# Nanobody mutations against the mRNA interferase YafQ

Target, the mRNA interferase YafQ from Myroides: MYQLQLTSQFKKDFKKIKNNKKRLKKVLDLIDLLIEGGVGNVPIEMRPHKLIGNWNGRLECHLESDYLIIWFEEKNPNIIRLEHVGSHSELFEWFC

Starting nanobody, numbered sequentially rather than by an antibody scheme: EVQLVESGGGLVQAGGSLRLSCVASGITVSNSFLAWYRQPPGNERDWVATIINRHTLYADSVKGRFTVSRDNAKNTLYLQMNSLEPEDTATYYCWDEFNEIWGQGTLVTVSS

Modelled complex:
Amino acid sequence: MYQLQLTSQFKKDFKKIKNNKKRLKKVLDLIDLLIEGGVGNVPIEMRPHKLIGNWNGRLECHLESDYLIIWFEEKNPNIIRLEHVGSHSELFEWFC
Amino acid sequence: EVQLVESGGGLVQAGGSLRLSCVASGITVSNSFLAWYRQPPGNERDWVATIINRHTLYADSVKGRFTVSRDNAKNTLYLQMNSLEPEDTATYYCWDEFNEIWGQGTLVTVSS
């Protein structure tokens, strides 16, 4: 069983979809799975995997073919920290 | 606009029970990440309980004594508080994690 935390960025991302019933349900259902057992509880169809590079240590899966959620898992205590949700272009575009 | 309004606080004897309510508008409680916090006099706000989708989570200090629930028809979050102790004296706040909105709070005083 994991505790759940949300980053400020996740909350900003979430505001874009809070009125989209289909995506909202997918996010909430994934949150249930993560609280219960972390990445090991994510169905293989959602392609859960570790990210590399600047995102090293993060996990991602696909809620839709181009709609992703990114989180971090901590131990001692067990924490799921949700960091991003959105399309590929939304999540991987950066400006300095 | 999102609004949370708490009620049900009051004075209760140690060992007693109270049920707090948080009526929501601008959100649907069944699709929300909601929590109860409390602020004892002269202290910071402490997390009490959370409800998200199918899960309820509790602080160790209240586990087994407090129960969080919701009534989707009334769009209301509840906190059932049993076996109250003087240490439970605080202002209790409803919190919407997604929208980052607090309610106004409701005062609970537990006398010995």

All structures and binding effects described here are computed, not measured.

1. The first mutant combines N53S and R54G in the binder's CDR2. N53 lies against target L28 and D32, hydrogen bonding to the L28 backbone and to D32, while R54 holds D32 through a salt bridge and a backbone hydrogen bond. Relative to the starting design, the pair weakens the predicted association and is dropped. Both positions retain only their hydrogen bonds to D32. Losing the hold on L28 may matter, as may the flexibility of glycine.

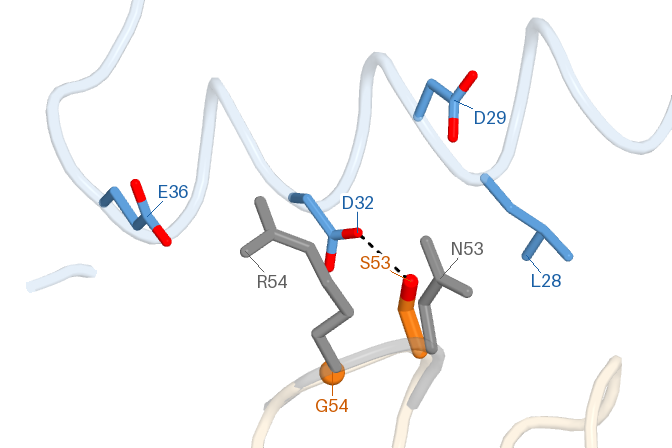
N53S and R54G beside target L28, D29, D32 and E36, with old side chains gray, new ones orange and target residues blue. In every panel, a dashed line is a polar contact in that particular model; the description keeps to bonds found in a majority of the models.

2. N31E changes a CDR1 residue that touches target L24 and L28, and H55N changes a CDR2 residue that touches target I35 and hydrogen bonds to D32 and E36. The predicted verdict is an improved binder, and both mutations are carried forward. E31 forms a salt bridge with target K21 and stays against L24, while N55 keeps the hydrogen bonds and the I35 contact. Binder W47 now reaches target Q3, and binder I52 reaches L28 and I31. The new charge pair, a closer fit or both could account for the gain.

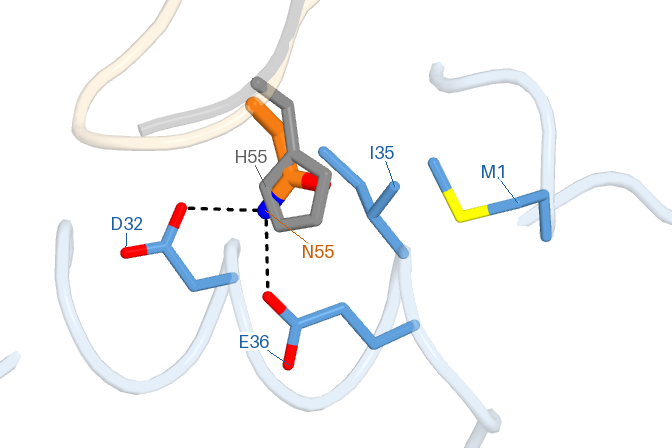
H55N with target M1, D32, I35 and E36.

3. F33Y adds a hydroxyl to the CDR1 ring resting on target L4 and L6, and F98I replaces the CDR3 ring that meets target L6 and F14. With these mutations, the binder is predicted to grip the target better, and it becomes the best design so far. Y33 stays on both leucines, while I98 lies against target F14 and K15. A branched aliphatic side chain may fit this helical surface better, although the gain cannot be assigned to either mutation alone.

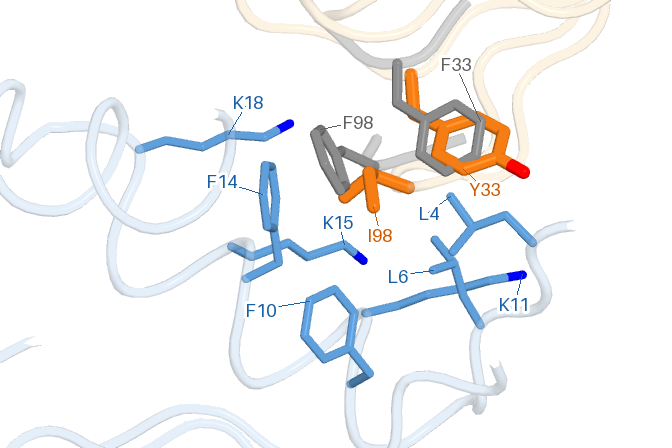
F33Y and F98I with target residues including L4, L6, F14 and K15.

4. This mutant carries Y33S and N55Y. Binder Y33 covers target L4 and L6, and N55 hydrogen bonds to target D32 and E36 beside I35. The computed outcome is a loss of binding, so neither is kept. S33 only grazes L6, and Y55 contacts target M1, D32 and I35 but hydrogen bonds only to E36. Binder I52 also leaves target L28, and binder R54 and E97 lose their salt bridges to E36 and K11, respectively. Uncovering the hydrophobic strand residues is one likely cost.

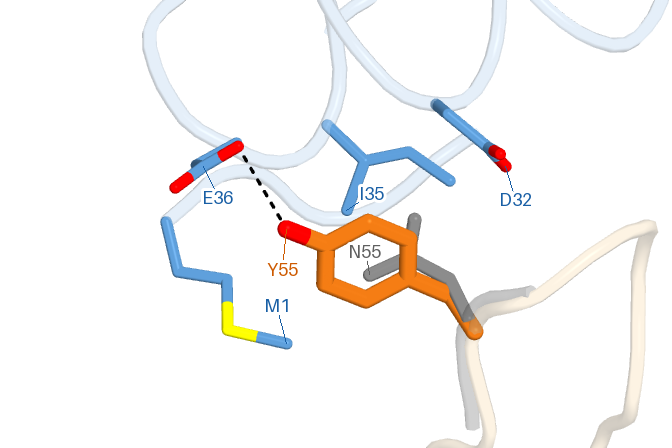
N55Y with target M1, D32, I35 and E36.

5. I27D alters a CDR1 residue that just brushes target K18, and L57Y alters a CDR2 residue resting on target M1. Relative to the best design so far, the pair greatly weakens the modelled association and is discarded. D27 makes only faint contact with target K18 and N19, as Y57 does with Y2 and I35. Binder E31 loses its salt bridge to target K21, and binder I52 loses L28, suggesting that changes at the rim can disturb contacts elsewhere.

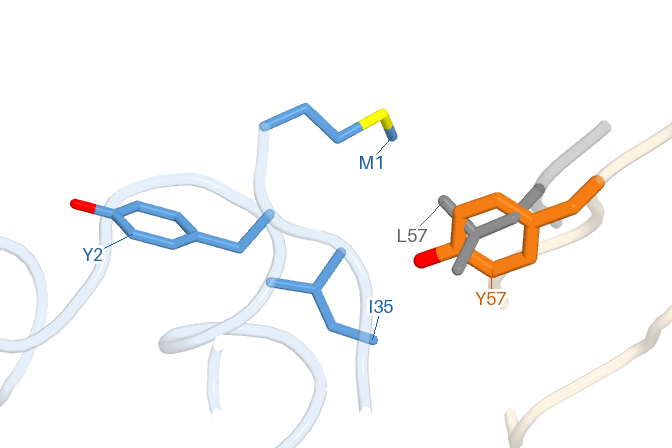
L57Y with target M1, Y2 and I35.

6. I52Y and N55M both fall in CDR2, where I52 sits among target L4, L28 and I31, and N55 hydrogen bonds to target D32 and E36. The prediction is a severely impaired binder, and the pair is dropped. Y52 contacts target I31 and I35, M55 touches D32 without hydrogen bonding, and binder R54 loses its backbone bond to D32 and its salt bridge to E36. Tyrosine may be too bulky for the isoleucine's place, and methionine cannot replace the amide as a hydrogen bond donor.

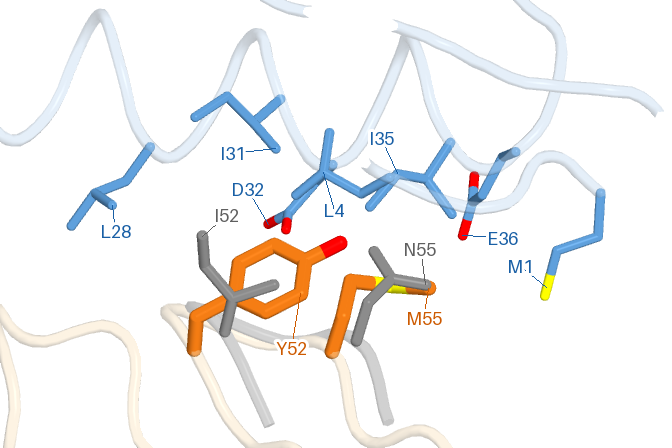
I52Y and N55M with target residues including L4, L28, I31, D32, I35 and E36.

7. R54G removes the side chain that forms salt bridges with target D32 and E36, and I98F restores phenylalanine where isoleucine touches target F14 and K15. This mutant is expected to grip the target worse and is set aside. G54 keeps only the backbone hydrogen bond to D32, while F98 meets target L6, F14 and L28. A looser CDR2 or a poorer fit of the ring could be responsible.

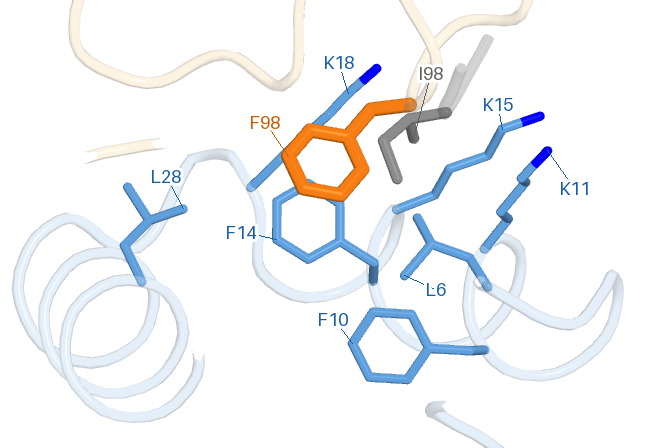
I98F with target residues including L6, F14, K15 and L28.

8. Y33N, on its own, puts a small amide in place of the ring lying on target L4 and L6. The outcome is a large predicted loss of binding, so Y33 stays. The binder adopts a different pose, in which N33 touches target L28 and hydrogen bonds to D32. This suggests that an aromatic ring against the two leucines helps set the orientation of the whole nanobody.

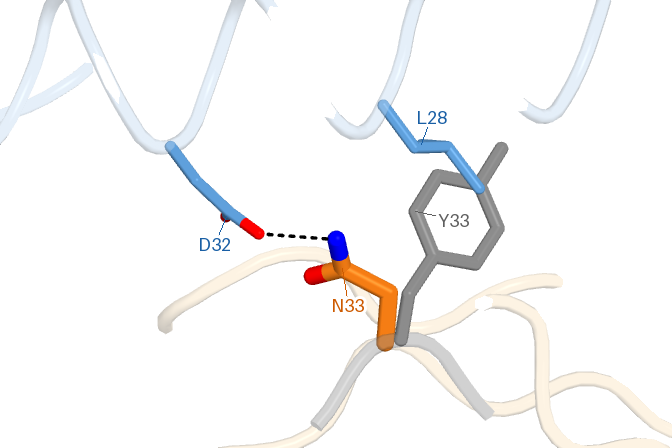
Y33N with target L28 and D32, the old binder laid onto the new pose.

9. L57N replaces the CDR2 leucine touching target M1 with a polar residue of similar size. Relative to the best design so far, it strengthens the predicted association and is carried forward. N57 has no stable contact with the target, and binder R54 loses its salt bridge to target E36. The contacts do not explain this gain.

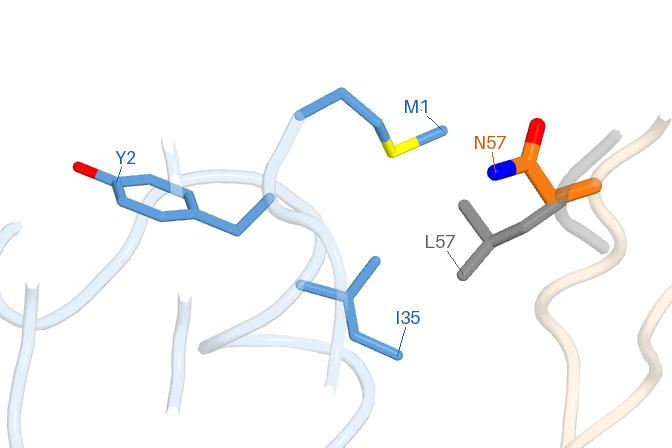
L57N with target M1, Y2 and I35.

10. I98P and E100L change CDR3, where I98 rests on target F14 and K15 and E100 forms a salt bridge with target K11. The computed verdict is a greatly impaired binder, and neither mutation is kept. No reliable binding pose emerges, so new contacts cannot be described. Proline may distort the loop, and leucine cannot pair with the lysine's charge.

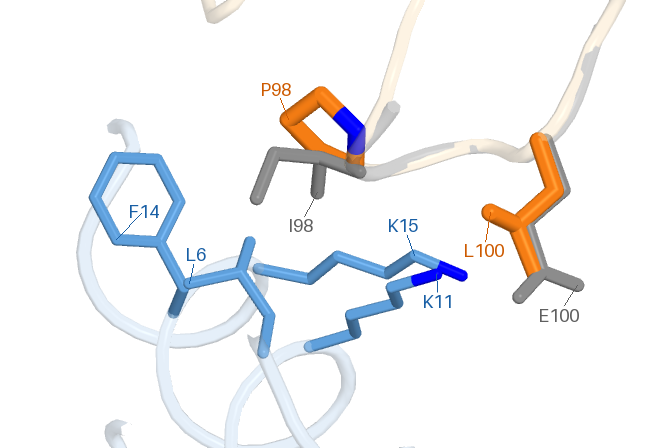
I98P and E100L laid onto the earlier design's pose, with target L6, K11, F14 and K15.

11. R54H replaces the CDR2 arginine, which at this stage forms salt bridges with target D29 and D32. With histidine, the binder is predicted to grip the target about the same, and the best design so far keeps R54. H54 hydrogen bonds to D32, including through the backbone, while binder N55 loses its bond to target E36. A full positive charge seems dispensable here when the side chain can still bond to D32.

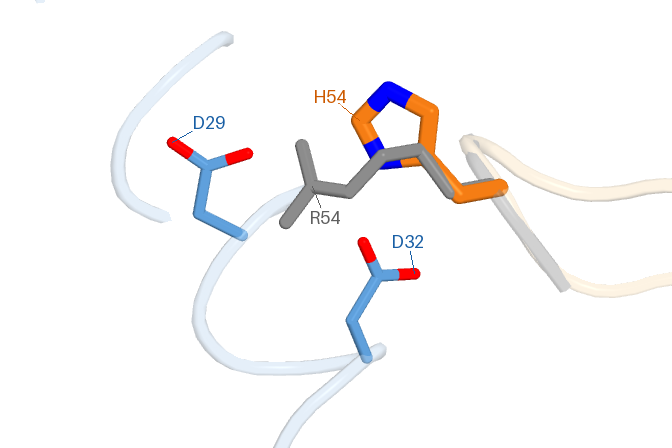
R54H with target D29 and D32.

12. E31Y and E97R replace two binder glutamates. E31 pairs with target K21 and touches L24, while E97 in CDR3 holds target K11 through a salt bridge and a backbone hydrogen bond. The modelled outcome is a loss of binding, and both glutamates stay. Y31 lies against target K21, L24 and L28 with no salt bridge, R97 only skims L4, Q5 and K11, and binder E100 no longer packs against K11. Losing the charge pairs with both lysines is a plausible cause.

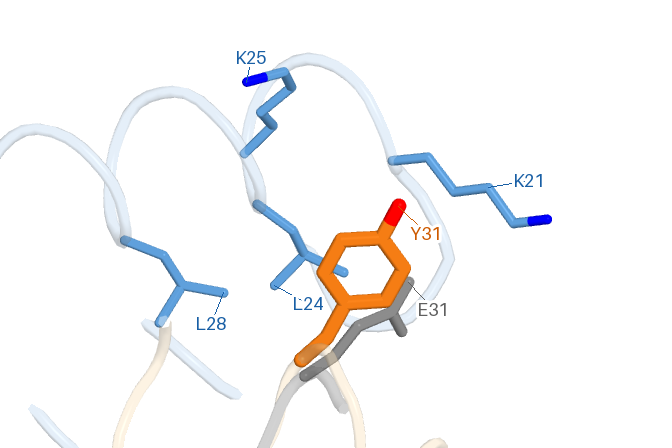
E31Y with target K21, L24, K25 and L28.

13. E97L alone exchanges the glutamate that holds target K11 for a hydrophobic side chain. Compared with the best design so far, it sharply weakens the predicted association and is dropped. The mutant cannot be placed on the target with confidence. The pairing of binder E97 with K11 probably helps anchor CDR3, though the contacts do not explain why this mutant fares worse than the one carrying arginine here.

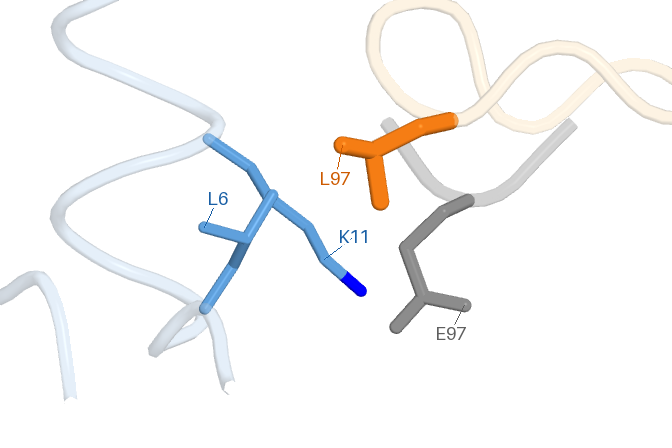
E97L with target L6 and K11.

14. N53T is combined with I98R. Binder N53 hydrogen bonds to target D29, D32 and the L28 backbone, and I98 touches target F14 and K15. The verdict is a much poorer predicted binder, which is not kept. T53 still touches L28 but bonds only to D32, and R98 meets target F14 and L24. A few contacts appear elsewhere, including binder Y33 with target F14, but binder E31 loses both K21 and L24. Weaker hydrogen bonding and a positive charge near the target's lysines may both contribute.

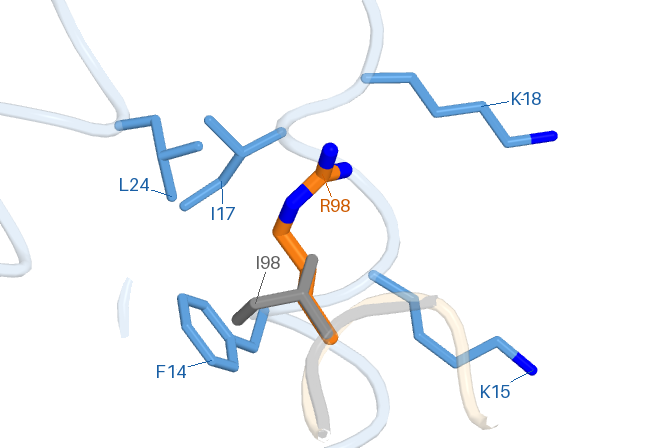
I98R with target F14, K15, I17, K18 and L24, the old binder laid onto the new pose.

15. S30N changes a CDR1 residue in glancing contact with target L28, and I98H changes the isoleucine on target F14 and K15. With this pair, the binder is expected to grip the target far worse, so it is discarded. The binding pose is too uncertain to assign contacts. Histidine may be too polar for the surface around F14, but an effect of S30N cannot be excluded.

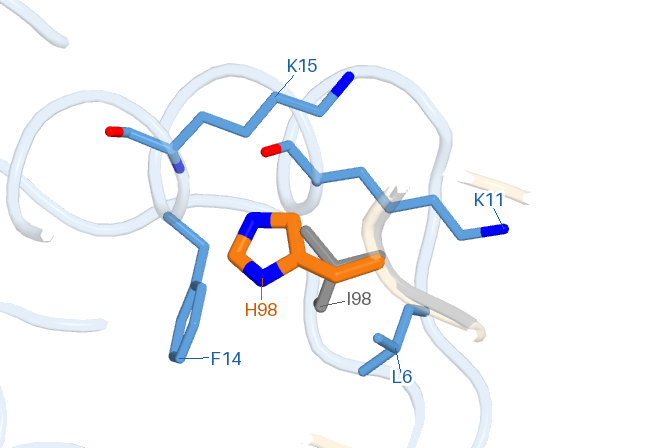
I98H laid onto the earlier design's pose, with target L6, K11, F14 and K15.

16. Y33F and I98F restore the starting phenylalanines, where Y33 meets target L4 and L6 and I98 meets F14 and K15. The outcome is a predicted loss of binding, so Y33 and I98 remain. F33 touches the same leucines, while F98 contacts L6 and F14 but not K15. This agrees with mutant 3 and may reflect a better fit of isoleucine, though the two positions again change together.

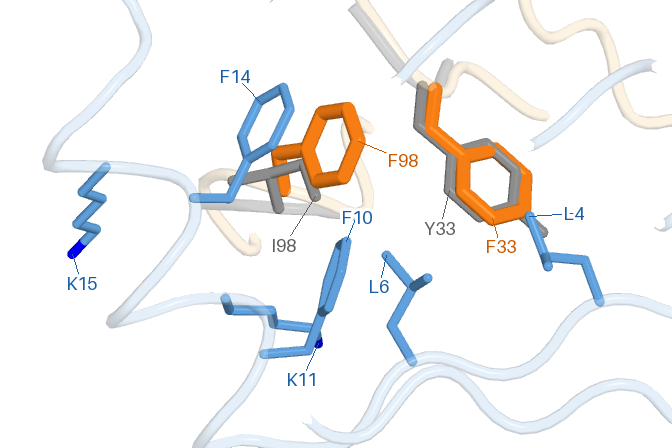
Y33F and I98F with target residues including L4, L6, F14 and K15.

The best design overall is mutant 9, which carries N31E, F33Y, H55N, L57N and F98I. It is predicted to bind far better than the starting nanobody, and its interface is modelled with confidence.

Final sequence: EVQLVESGGGLVQAGGSLRLSCVASGITVSESYLAWYRQPPGNERDWVATIINRNTNYADSVKGRFTVSRDNAKNTLYLQMNSLEPEDTATYYCWDEINEIWGQGTLVTVSS

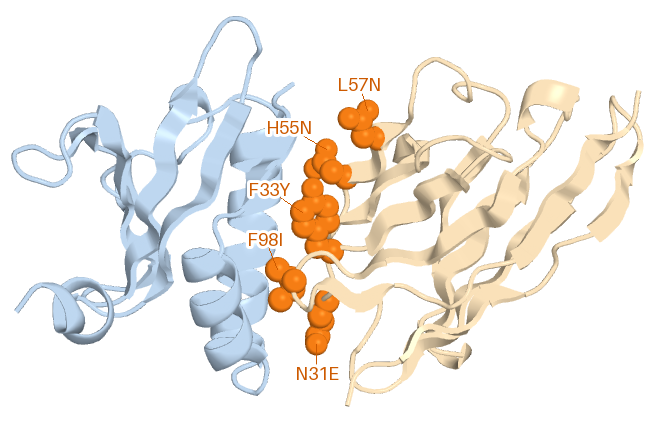
The final complex, with the target pale blue, the binder pale orange and side chains that differ from the start as orange spheres.

Against this target, the predictions favor hydrophobic contacts flanked by matched polar groups. Binder position 33 needs an aromatic ring over target L4 and L6. Isoleucine suits position 52, against target L28 and I31, and position 98, against target F14 and K15, although Y33 and I98 are favored over phenylalanines only as a pair.

Glutamates are favored opposite the target's lysines, with binder E31 facing K21 and binder E97 and E100 facing K11. Of these, only E97 is tested alone. The acidic helix face of target D29, D32 and E36 suits hydrogen bond donors: asparagine at binder positions 53 and 55, and arginine or histidine at 54. At binder position 57, asparagine is favored over leucine despite making no lasting contact.

The predictions argue most directly against a small polar residue at binder position 33 and leucine in place of the acid at 97. Paired mutations also suggest avoiding tyrosine at 52, serine or threonine at 53, glycine at 54, bulky side chains at 55, and proline, arginine or histidine at 98.